Interviewer: The starting design is a nanobody with this sequence: EVQLVESGGGVVQPGGSLRLSCAASGFTIKDNFMYWYRQAAGIERELIASILPNDIIEYADSVKGRFTISRDNSENTMYLQMNSLRAEDTGLYYCVKTNRVLTARTPDPDFAHWGQGTLVTVSS

Its target is the mRNA interferase RelE/StbE from Nocardiopsaceae: MTNEGSRVFEVVFDGRAGKELGKLDKPVARRVYAAVMALAEEPRPEGGRRLSGHTDLWRIRVDDHRVVYSIDDGRLVVVALRVAHRRGVYRKL

Modelled complex:
């Protein structure tokens, strides 16, 4: 029988995250996609960090990029919200 | 204003080939999650191929090695090249647009745009 030790989440890309995925160099895009799909089995990986105490927003790093995503434990859904270079437009203030 | 128009279906003998087209308007296919589904009579719709942003491509095991999904961004058109066709490939083939990652589960109709389908019949 299968090991039922963990729940499996549905993965969704927000429209912005999908466009941002499309703009990456292909090797990076494939690694980002793989990392996001891995969240289906472990939405809170060791290298992930929570961004906000009011919502369940998280981020993971993939190469020089980060993925911001949300977790809905009740619906078992992970939504990739943004994919951006770590030192890109979001760093400038 | 989003429209998906499938074409290229027809009658073909086992072992034959067909190329399906999905002409898209109202959005840019390169930035969207695009899928081919098929539905045989009396069976639930089956996800058979996907092409995601950055040409991330996946196939159902039932068609892997025989079908090839592709797109031409300049024509805003997605294709499905179907080779080594079998009787069980008979069905109505749909082009689907969404921003969700679809797996063996069928998409919620409220989150996806569907074409009208093109019929493929594989018979001797």
């Amino acid at each position: 029988m299968t090991n039922e030790g963990s729940r499996v989440f549905e993965v969704v890309f927000d429209g912005r995250a999908g466009k941002e995925l499309g703009k990456l160099d292909k090797p990076v895009a494939r690694r980002v996609y793989a990392a996001v799909m891995a969240l289906a089995e472990e939405p809170r990986p060791e290298g992930g960090r929570r961004l906000s105490g009011h919502t369940d927003l998280w981020r993971i790093r993939v190469d020089d990029h980060r993925v911001v995503y949300s977790i809905d434990d009740g619906r078992l859904v992970v939504v990739a919200l943004r994919v951006a270079h770590r030192r890109g437009v979001y760093r400038k203030l | 204003e989003v429209q998906l128009v499938e074409s290229g279906g027809g009658v073909v003998q086992p072992g034959g080939s067909l190329r399906l087209s999905c002409a898209a308007s109202g959005f840019t296919i390169k930035d969207n999650f695009m899928y081919w589904y098929r539905q045989a009579a009396g069976i639930e719709r089956e996800l058979i191929a996907s092409i995601l942003p950055n040409d991330i491509i996946e196939y159902a095991d039932s068609v892997k090695g025989r079908f090839t999904i592709s797109r031409d961004n300049s024509e805003n058109t997605m294709y499905l090249q179907m080779n080594s066709l079998r009787a069980e490939d008979t069905g109505l083939y749909y082009c689907v647009k969404t921003n969700r990652v679809l797996t063996a589960r069928t998409p919620d109709p409220d989150f996806a745009h569907w074409g009208q389908g093109t019929l493929v019949t594989v018979s001797s």

How does the nanobody sit?

Designer: All structures and binding outcomes here are computed predictions, not measurements. Numbering runs sequentially along each chain, without an antibody scheme.

In the binder's CDR1, Asp31 touches target Lys19, and Phe33 touches target Phe13. In CDR2, Leu52 and Ile56 rest on target Tyr33, Asn54 hydrogen-bonds to backbone at a helix end, and Asp55 pairs with target Lys26. CDR3 lies along the target strand from Glu10 to Phe13.

Interviewer: Binder Asn54 bonds to the backbone of target Leu21, Gly22 and Leu24. Would asparagine 54 to glycine bind better or worse?

Designer: Worse, in the prediction. Glycine only grazes the site, probably suffering from the lost hydrogen bonds. The parent, meaning the best design so far, stays unchanged unless a variant beats it.

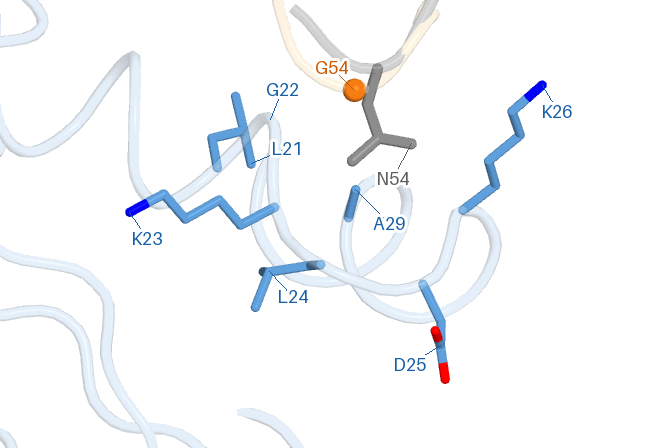
Asparagine 54 to glycine near target Leu21, Gly22 and Leu24, with the old side chain gray, the new orange and target residues blue. Only one of the repeated predictions is pictured each time, with dashes for its possible hydrogen bonds; the text follows the consensus of the predictions, so the two can differ.

Interviewer: Binder Pro53 touches target Gly18, while Asn99 grazes target Val12 and Phe13. Would proline 53 to glycine with asparagine 99 to arginine disrupt binding?

Designer: Yes, predicted binding is severely disrupted, and no reliable pose emerges. A looser loop or arginine's bulk could be responsible.

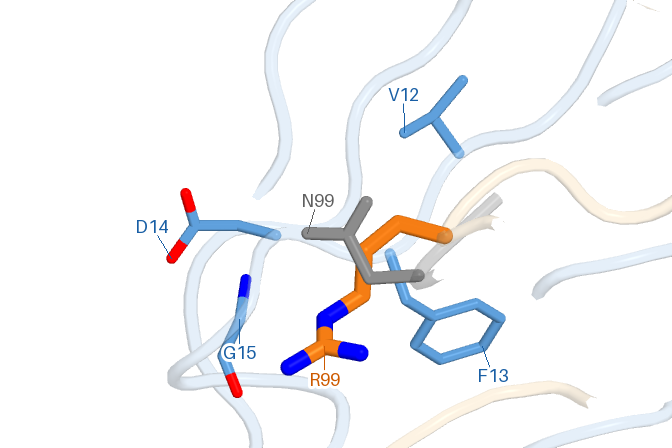
Asparagine 99 to arginine near target Val12 and Phe13.

Interviewer: Binder Ile56 rests on target Tyr33. Where does isoleucine 56 to glutamate stand?

Designer: Far behind the parent, as modelled. The binder finds no convincing placement, plausibly because a charge suits this hydrophobic contact poorly.

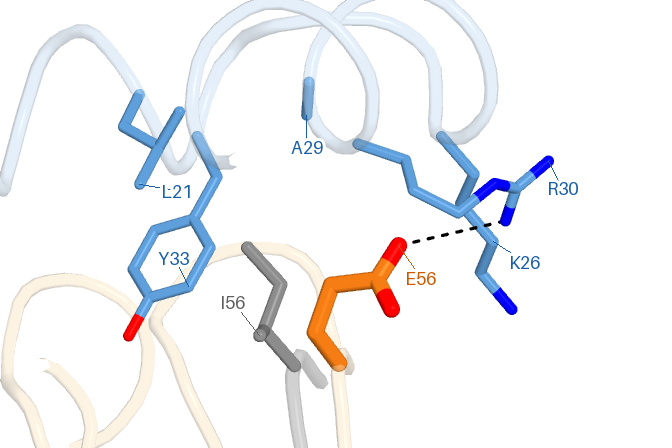
Isoleucine 56 to glutamate near target Ala29, Arg30 and Tyr33.

Interviewer: Binder Leu52 touches target Tyr33, and Val101 touches target Val11, Phe13, Tyr33 and Met37. Is the binder less sticky with leucine 52 to phenylalanine and valine 101 to isoleucine?

Designer: No, it is predicted to be stickier, and both carry forward. Phe52 stays on target Tyr33, while Ile101 touches target Phe13 and Met37 and forms a backbone hydrogen bond with Val11. Larger hydrophobic groups may fill the site better, though neither can be credited alone.

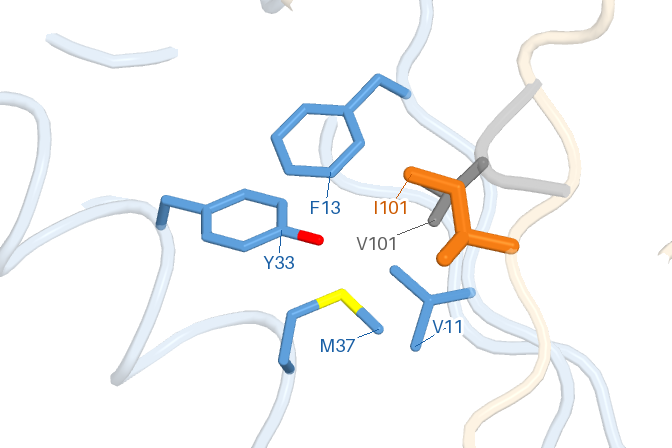
Valine 101 to isoleucine near target Val11, Phe13 and Met37.

Interviewer: Suppose asparagine 54 to tyrosine replaces the side chain bonding to the target's helix end. Is this a poorer binder?

Designer: Yes, a far poorer one is predicted, with no dependable pose. The ring is probably too large for that niche.

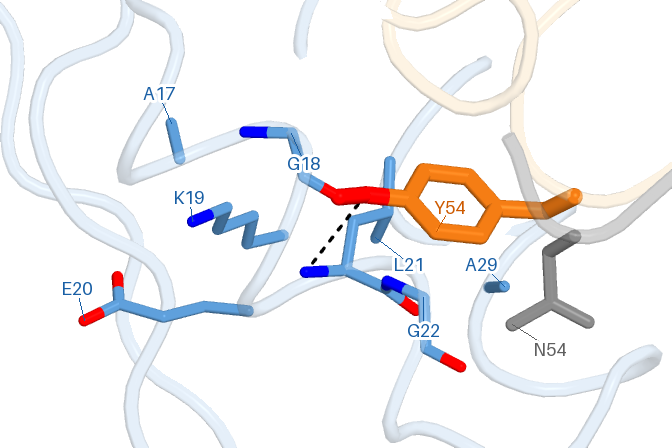
Asparagine 54 to tyrosine near target Gly18, Leu21 and Gly22.

Interviewer: Binder Arg100 forms a salt bridge with target Glu10 and lies against Val12. Is arginine 100 to glycine better or worse?

Designer: Much worse, by prediction. Glycine hardly reaches the strand. Binder Ile56 gains contact with target Leu21, which apparently cannot replace the lost charge pair and packing.

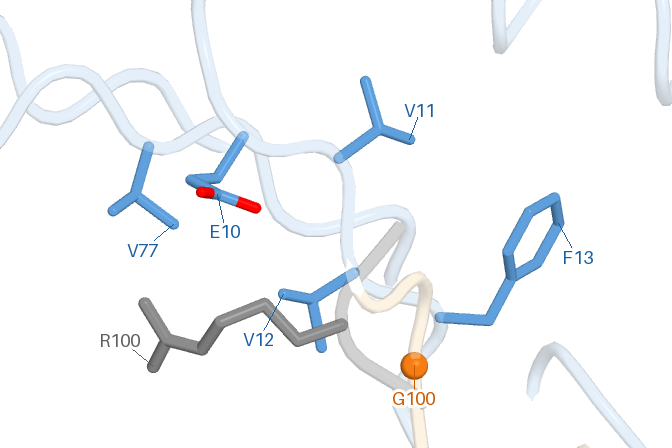
Arginine 100 to glycine near target Glu10 and Val12.

Interviewer: Binder Asn99 and Ile101 now make backbone bonds with target Phe13 and Val11, respectively. Would asparagine 99 to isoleucine with isoleucine 101 to leucine disrupt binding?

Designer: Yes, modelled binding falls sharply. Both bonds vanish and both residues merely brush the target, suggesting that the pair unsettles the strand alignment.

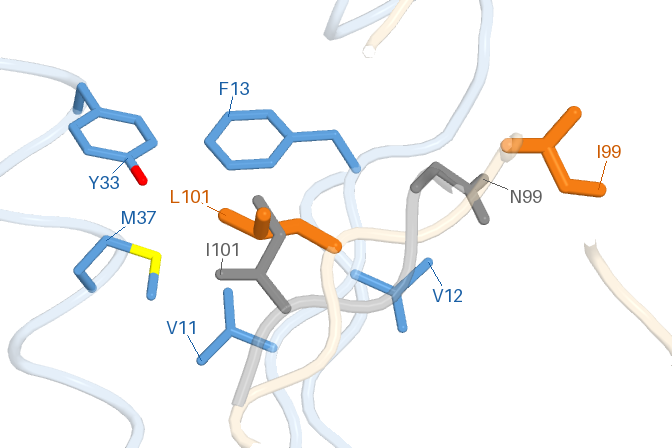
Asparagine 99 to isoleucine and isoleucine 101 to leucine near target Val11, Phe13 and Met37.

Interviewer: Binder Asn99 also leans on target Val12. Where does asparagine 99 to threonine stand?

Designer: Far behind the parent in predicted binding. Threonine only skims the target, binder Arg100 loses target Glu10, and binder Ile101 loses target Met37. Branching near the backbone may displace this whole stretch.

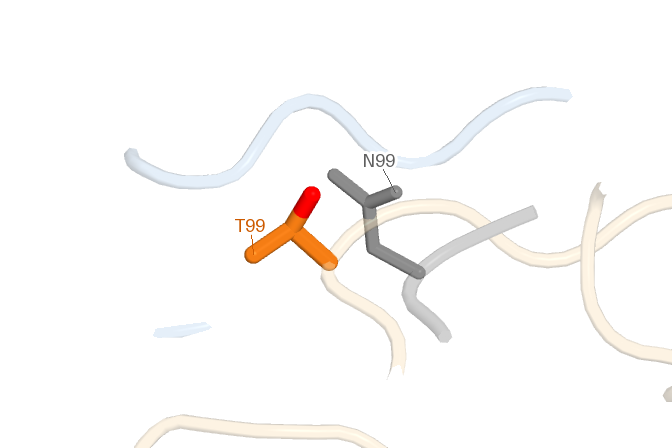
Asparagine 99 to threonine, with the old binder laid onto the new pose.

Interviewer: Binder Pro109, in CDR3, has no lasting target contact. Does proline 109 to serine make it less sticky?

Designer: No, it is computed to be stickier, and becomes the parent. Serine makes no lasting contact either. Binder Ile56 gains target Leu21, while Asn54 stops packing against target Lys26. These shifts don't clearly explain the gain.

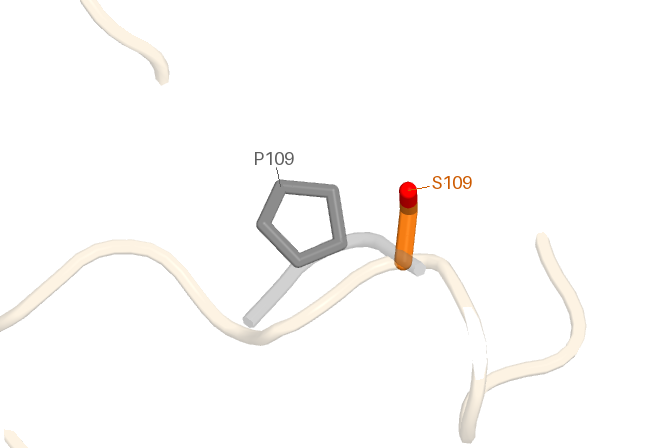
Proline 109 to serine in the binder.

Interviewer: Binder Asn99 now bonds to target Phe13's backbone through both its backbone and side chain. Would asparagine 99 to phenylalanine give a poorer binder?

Designer: Yes, much poorer, as predicted. The backbone bond survives, but the ring cannot supply the other, which may matter. A new bond from binder Glu58 to target Tyr33 doesn't compensate.

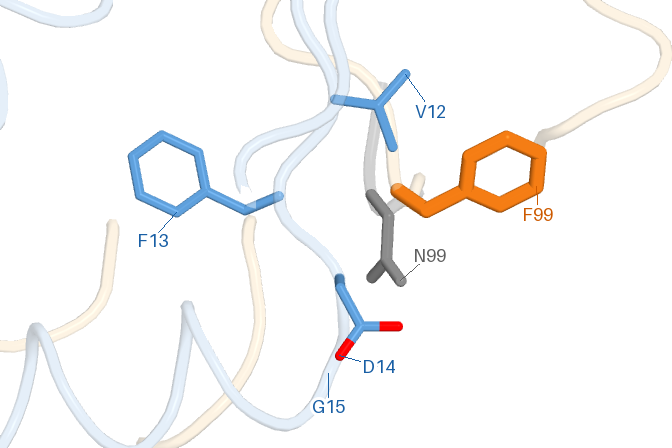
Asparagine 99 to phenylalanine near target Phe13 and Asp14.

Interviewer: Binder Asn54 still holds the target's helix end. Is asparagine 54 to leucine better or worse?

Designer: Predicted binding is far worse, without a trustworthy pose. Leucine is about asparagine's size, so the missing polar amide looks important.

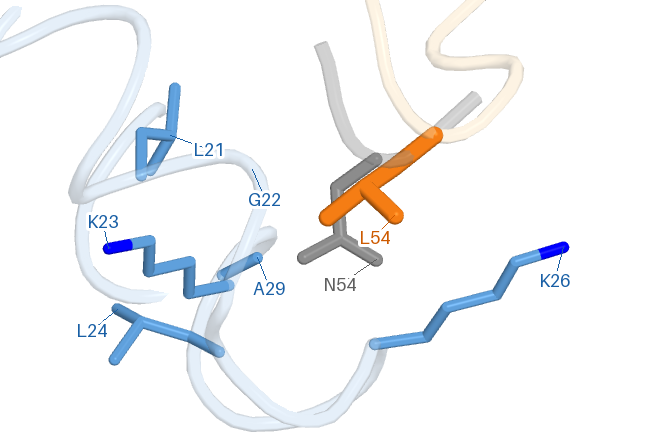
Asparagine 54 to leucine near target Leu21, Gly22 and Leu24.

Interviewer: Binder Pro53 touches target Gly18, and Asp55 pairs with target Lys26. Would proline 53 to asparagine with aspartate 55 to tyrosine disrupt binding?

Designer: Yes, badly, in the model. Asn53 grazes target Gly22, and Tyr55 lies against target Lys26, Ala29 and Arg30 without the salt bridge. Binder Phe52 loses target Tyr33, and Asn54 its bond to target Leu21, so together the substitutions seem to shift CDR2.

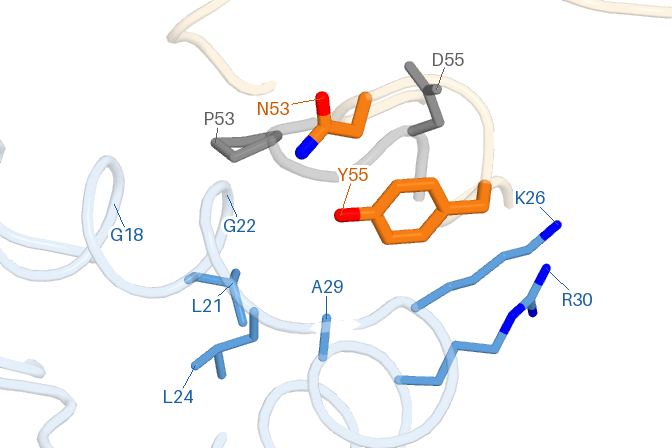
Proline 53 to asparagine and aspartate 55 to tyrosine near target Gly18, Lys26 and Arg30.

Interviewer: Binder Thr98, in CDR3, makes no consistent target contact. Where does threonine 98 to serine stand?

Designer: Ahead of the parent in the prediction, so it is kept. Serine also stays off the target, but binder Asn54 now packs against target Lys26, and Ile56 against target Arg30. The benefit is presumably indirect.

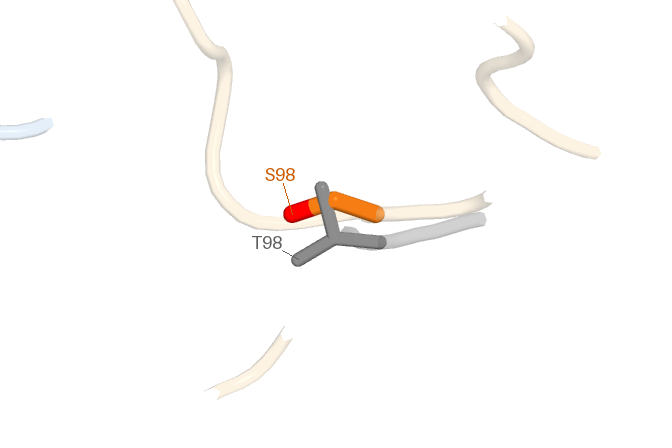
Threonine 98 to serine in the binder.

Interviewer: Binder Asp31 touches target Lys19, and Ile101 touches target Val11, Phe13 and Met37. Is aspartate 31 to tyrosine with isoleucine 101 to methionine less sticky?

Designer: Yes, it is expected to be less sticky. Tyr31 adds contacts with target Gly22 and Lys23, but Met101's backbone bonds to target Phe13 instead of Val11. The strand pairing may slip, though either substitution could cause the loss.

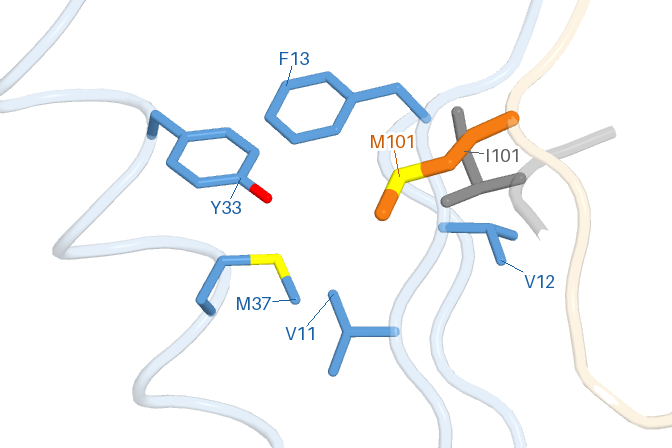
Isoleucine 101 to methionine near target Val11, Phe13 and Met37, with the old binder laid onto the new pose.

Interviewer: Binder Phe52 rests on target Tyr33. Suppose phenylalanine 52 to valine were present. Is the binder poorer?

Designer: Yes, far poorer by prediction. Valine still touches that tyrosine, but binder Asp55 loses its salt bridge and Phe33 loses target Leu21. A larger side chain may support the surrounding contacts.

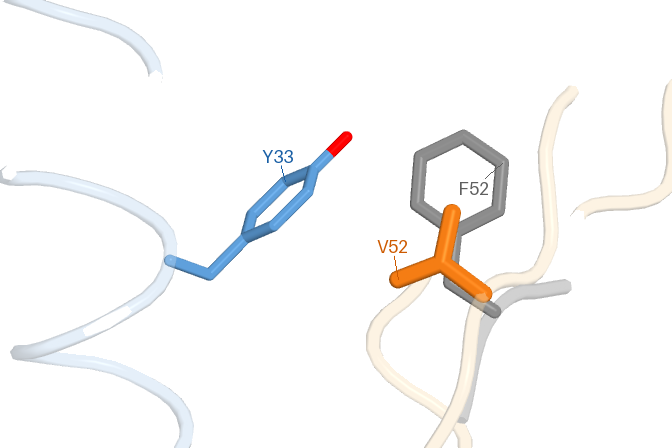
Phenylalanine 52 to valine near target Tyr33.

Interviewer: Binder Ile101 sits against target Val11, Phe13 and Met37. Is isoleucine 101 to leucine alone better or worse?

Designer: Much worse, as computed. Leucine keeps those partners and the backbone bond, although binder Phe33 loses target Leu21 and Glu58 gains target Tyr33. The contacts don't explain so large a drop, but isoleucine's shape may fit better.

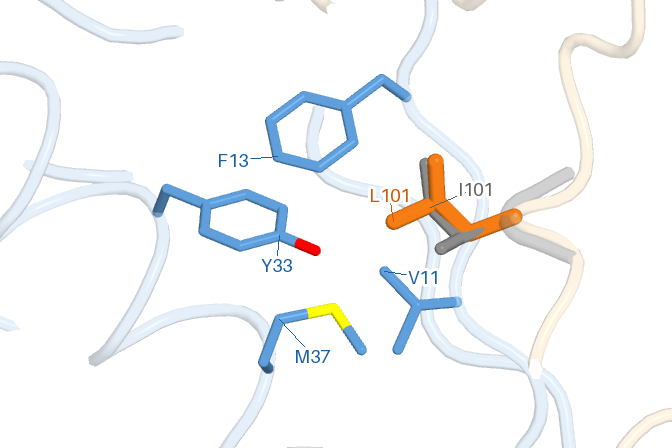
Isoleucine 101 to leucine near target Val11, Phe13 and Met37.

Interviewer: Binder Glu58, in CDR2, just brushes target Tyr33. Would glutamate 58 to lysine disrupt binding?

Designer: No, predicted binding looks undisturbed, and the parent stays. Lysine makes no persistent contact, suggesting that charge matters little here.

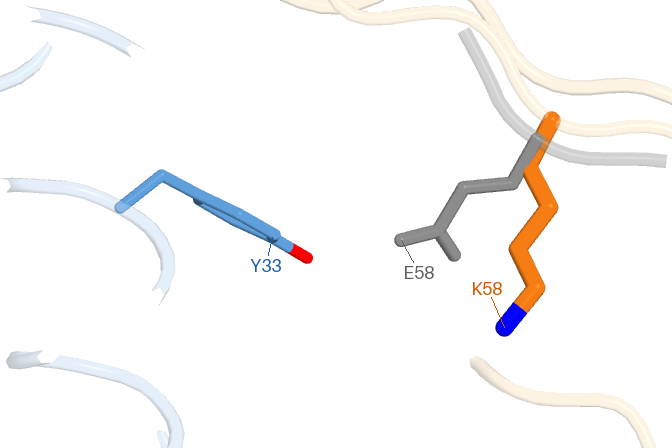
Glutamate 58 to lysine near target Tyr33.

Interviewer: Binder Asn54 bonds to the target's helix end, and Arg105, in CDR3, grazes target Val8. Where does asparagine 54 to glycine with arginine 105 to glycine stand?

Designer: About level with the parent in the model, so neither is kept. Gly54 scarcely touches the target, Gly105 has no stable contact, and binder Asp55 adds packing against target Lys26. Gly54 alone hurts the starting design, so Gly105 or the intervening substitutions may offset its cost.

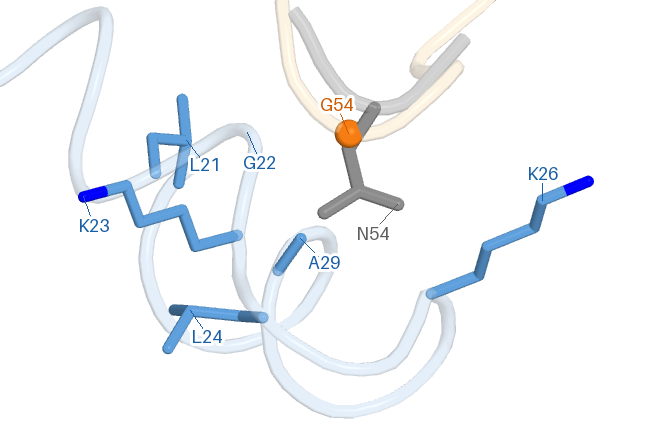
Asparagine 54 to glycine near target Leu21, Gly22 and Lys26.

Interviewer: Which design is best overall?

Designer: The one combining leucine 52 to phenylalanine, threonine 98 to serine, valine 101 to isoleucine and proline 109 to serine. It is predicted to bind far better than the start, with a confidently modelled interface.

Its sequence is: EVQLVESGGGVVQPGGSLRLSCAASGFTIKDNFMYWYRQAAGIERELIASIFPNDIIEYADSVKGRFTISRDNSENTMYLQMNSLRAEDTGLYYCVKSNRILTARTPDSDFAHWGQGTLVTVSS

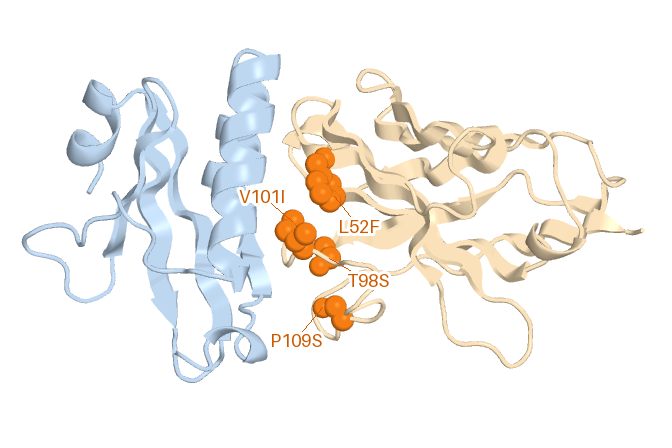
The final complex, with the target pale blue, the binder pale orange and side chains that differ from the start as orange spheres.

Interviewer: What does this target want from a binder?

Designer: Along the target strand, the predictions favor binder Asn99 bonding to target Phe13's backbone, Arg100 pairing with target Glu10, and Ile101 fitting against target Val11, Phe13 and Met37. They also favor serines at binder positions 98 and 109, outside the direct contacts.

Against the helices, they favor a large hydrophobic Phe52 and a nonpolar Ile56 on target Tyr33, with Asn54's small amide at the helix end. Binder Pro53 and the salt-bridging Asp55 look worth keeping, though neither is changed alone.

They argue against bulky or hydrophobic residues at binder position 54, where glycine costs less, and against threonine or phenylalanine at 99. Valine at 52, a negative charge at 56, glycine at 100 and even the closely related leucine at 101 are all predicted to weaken binding greatly.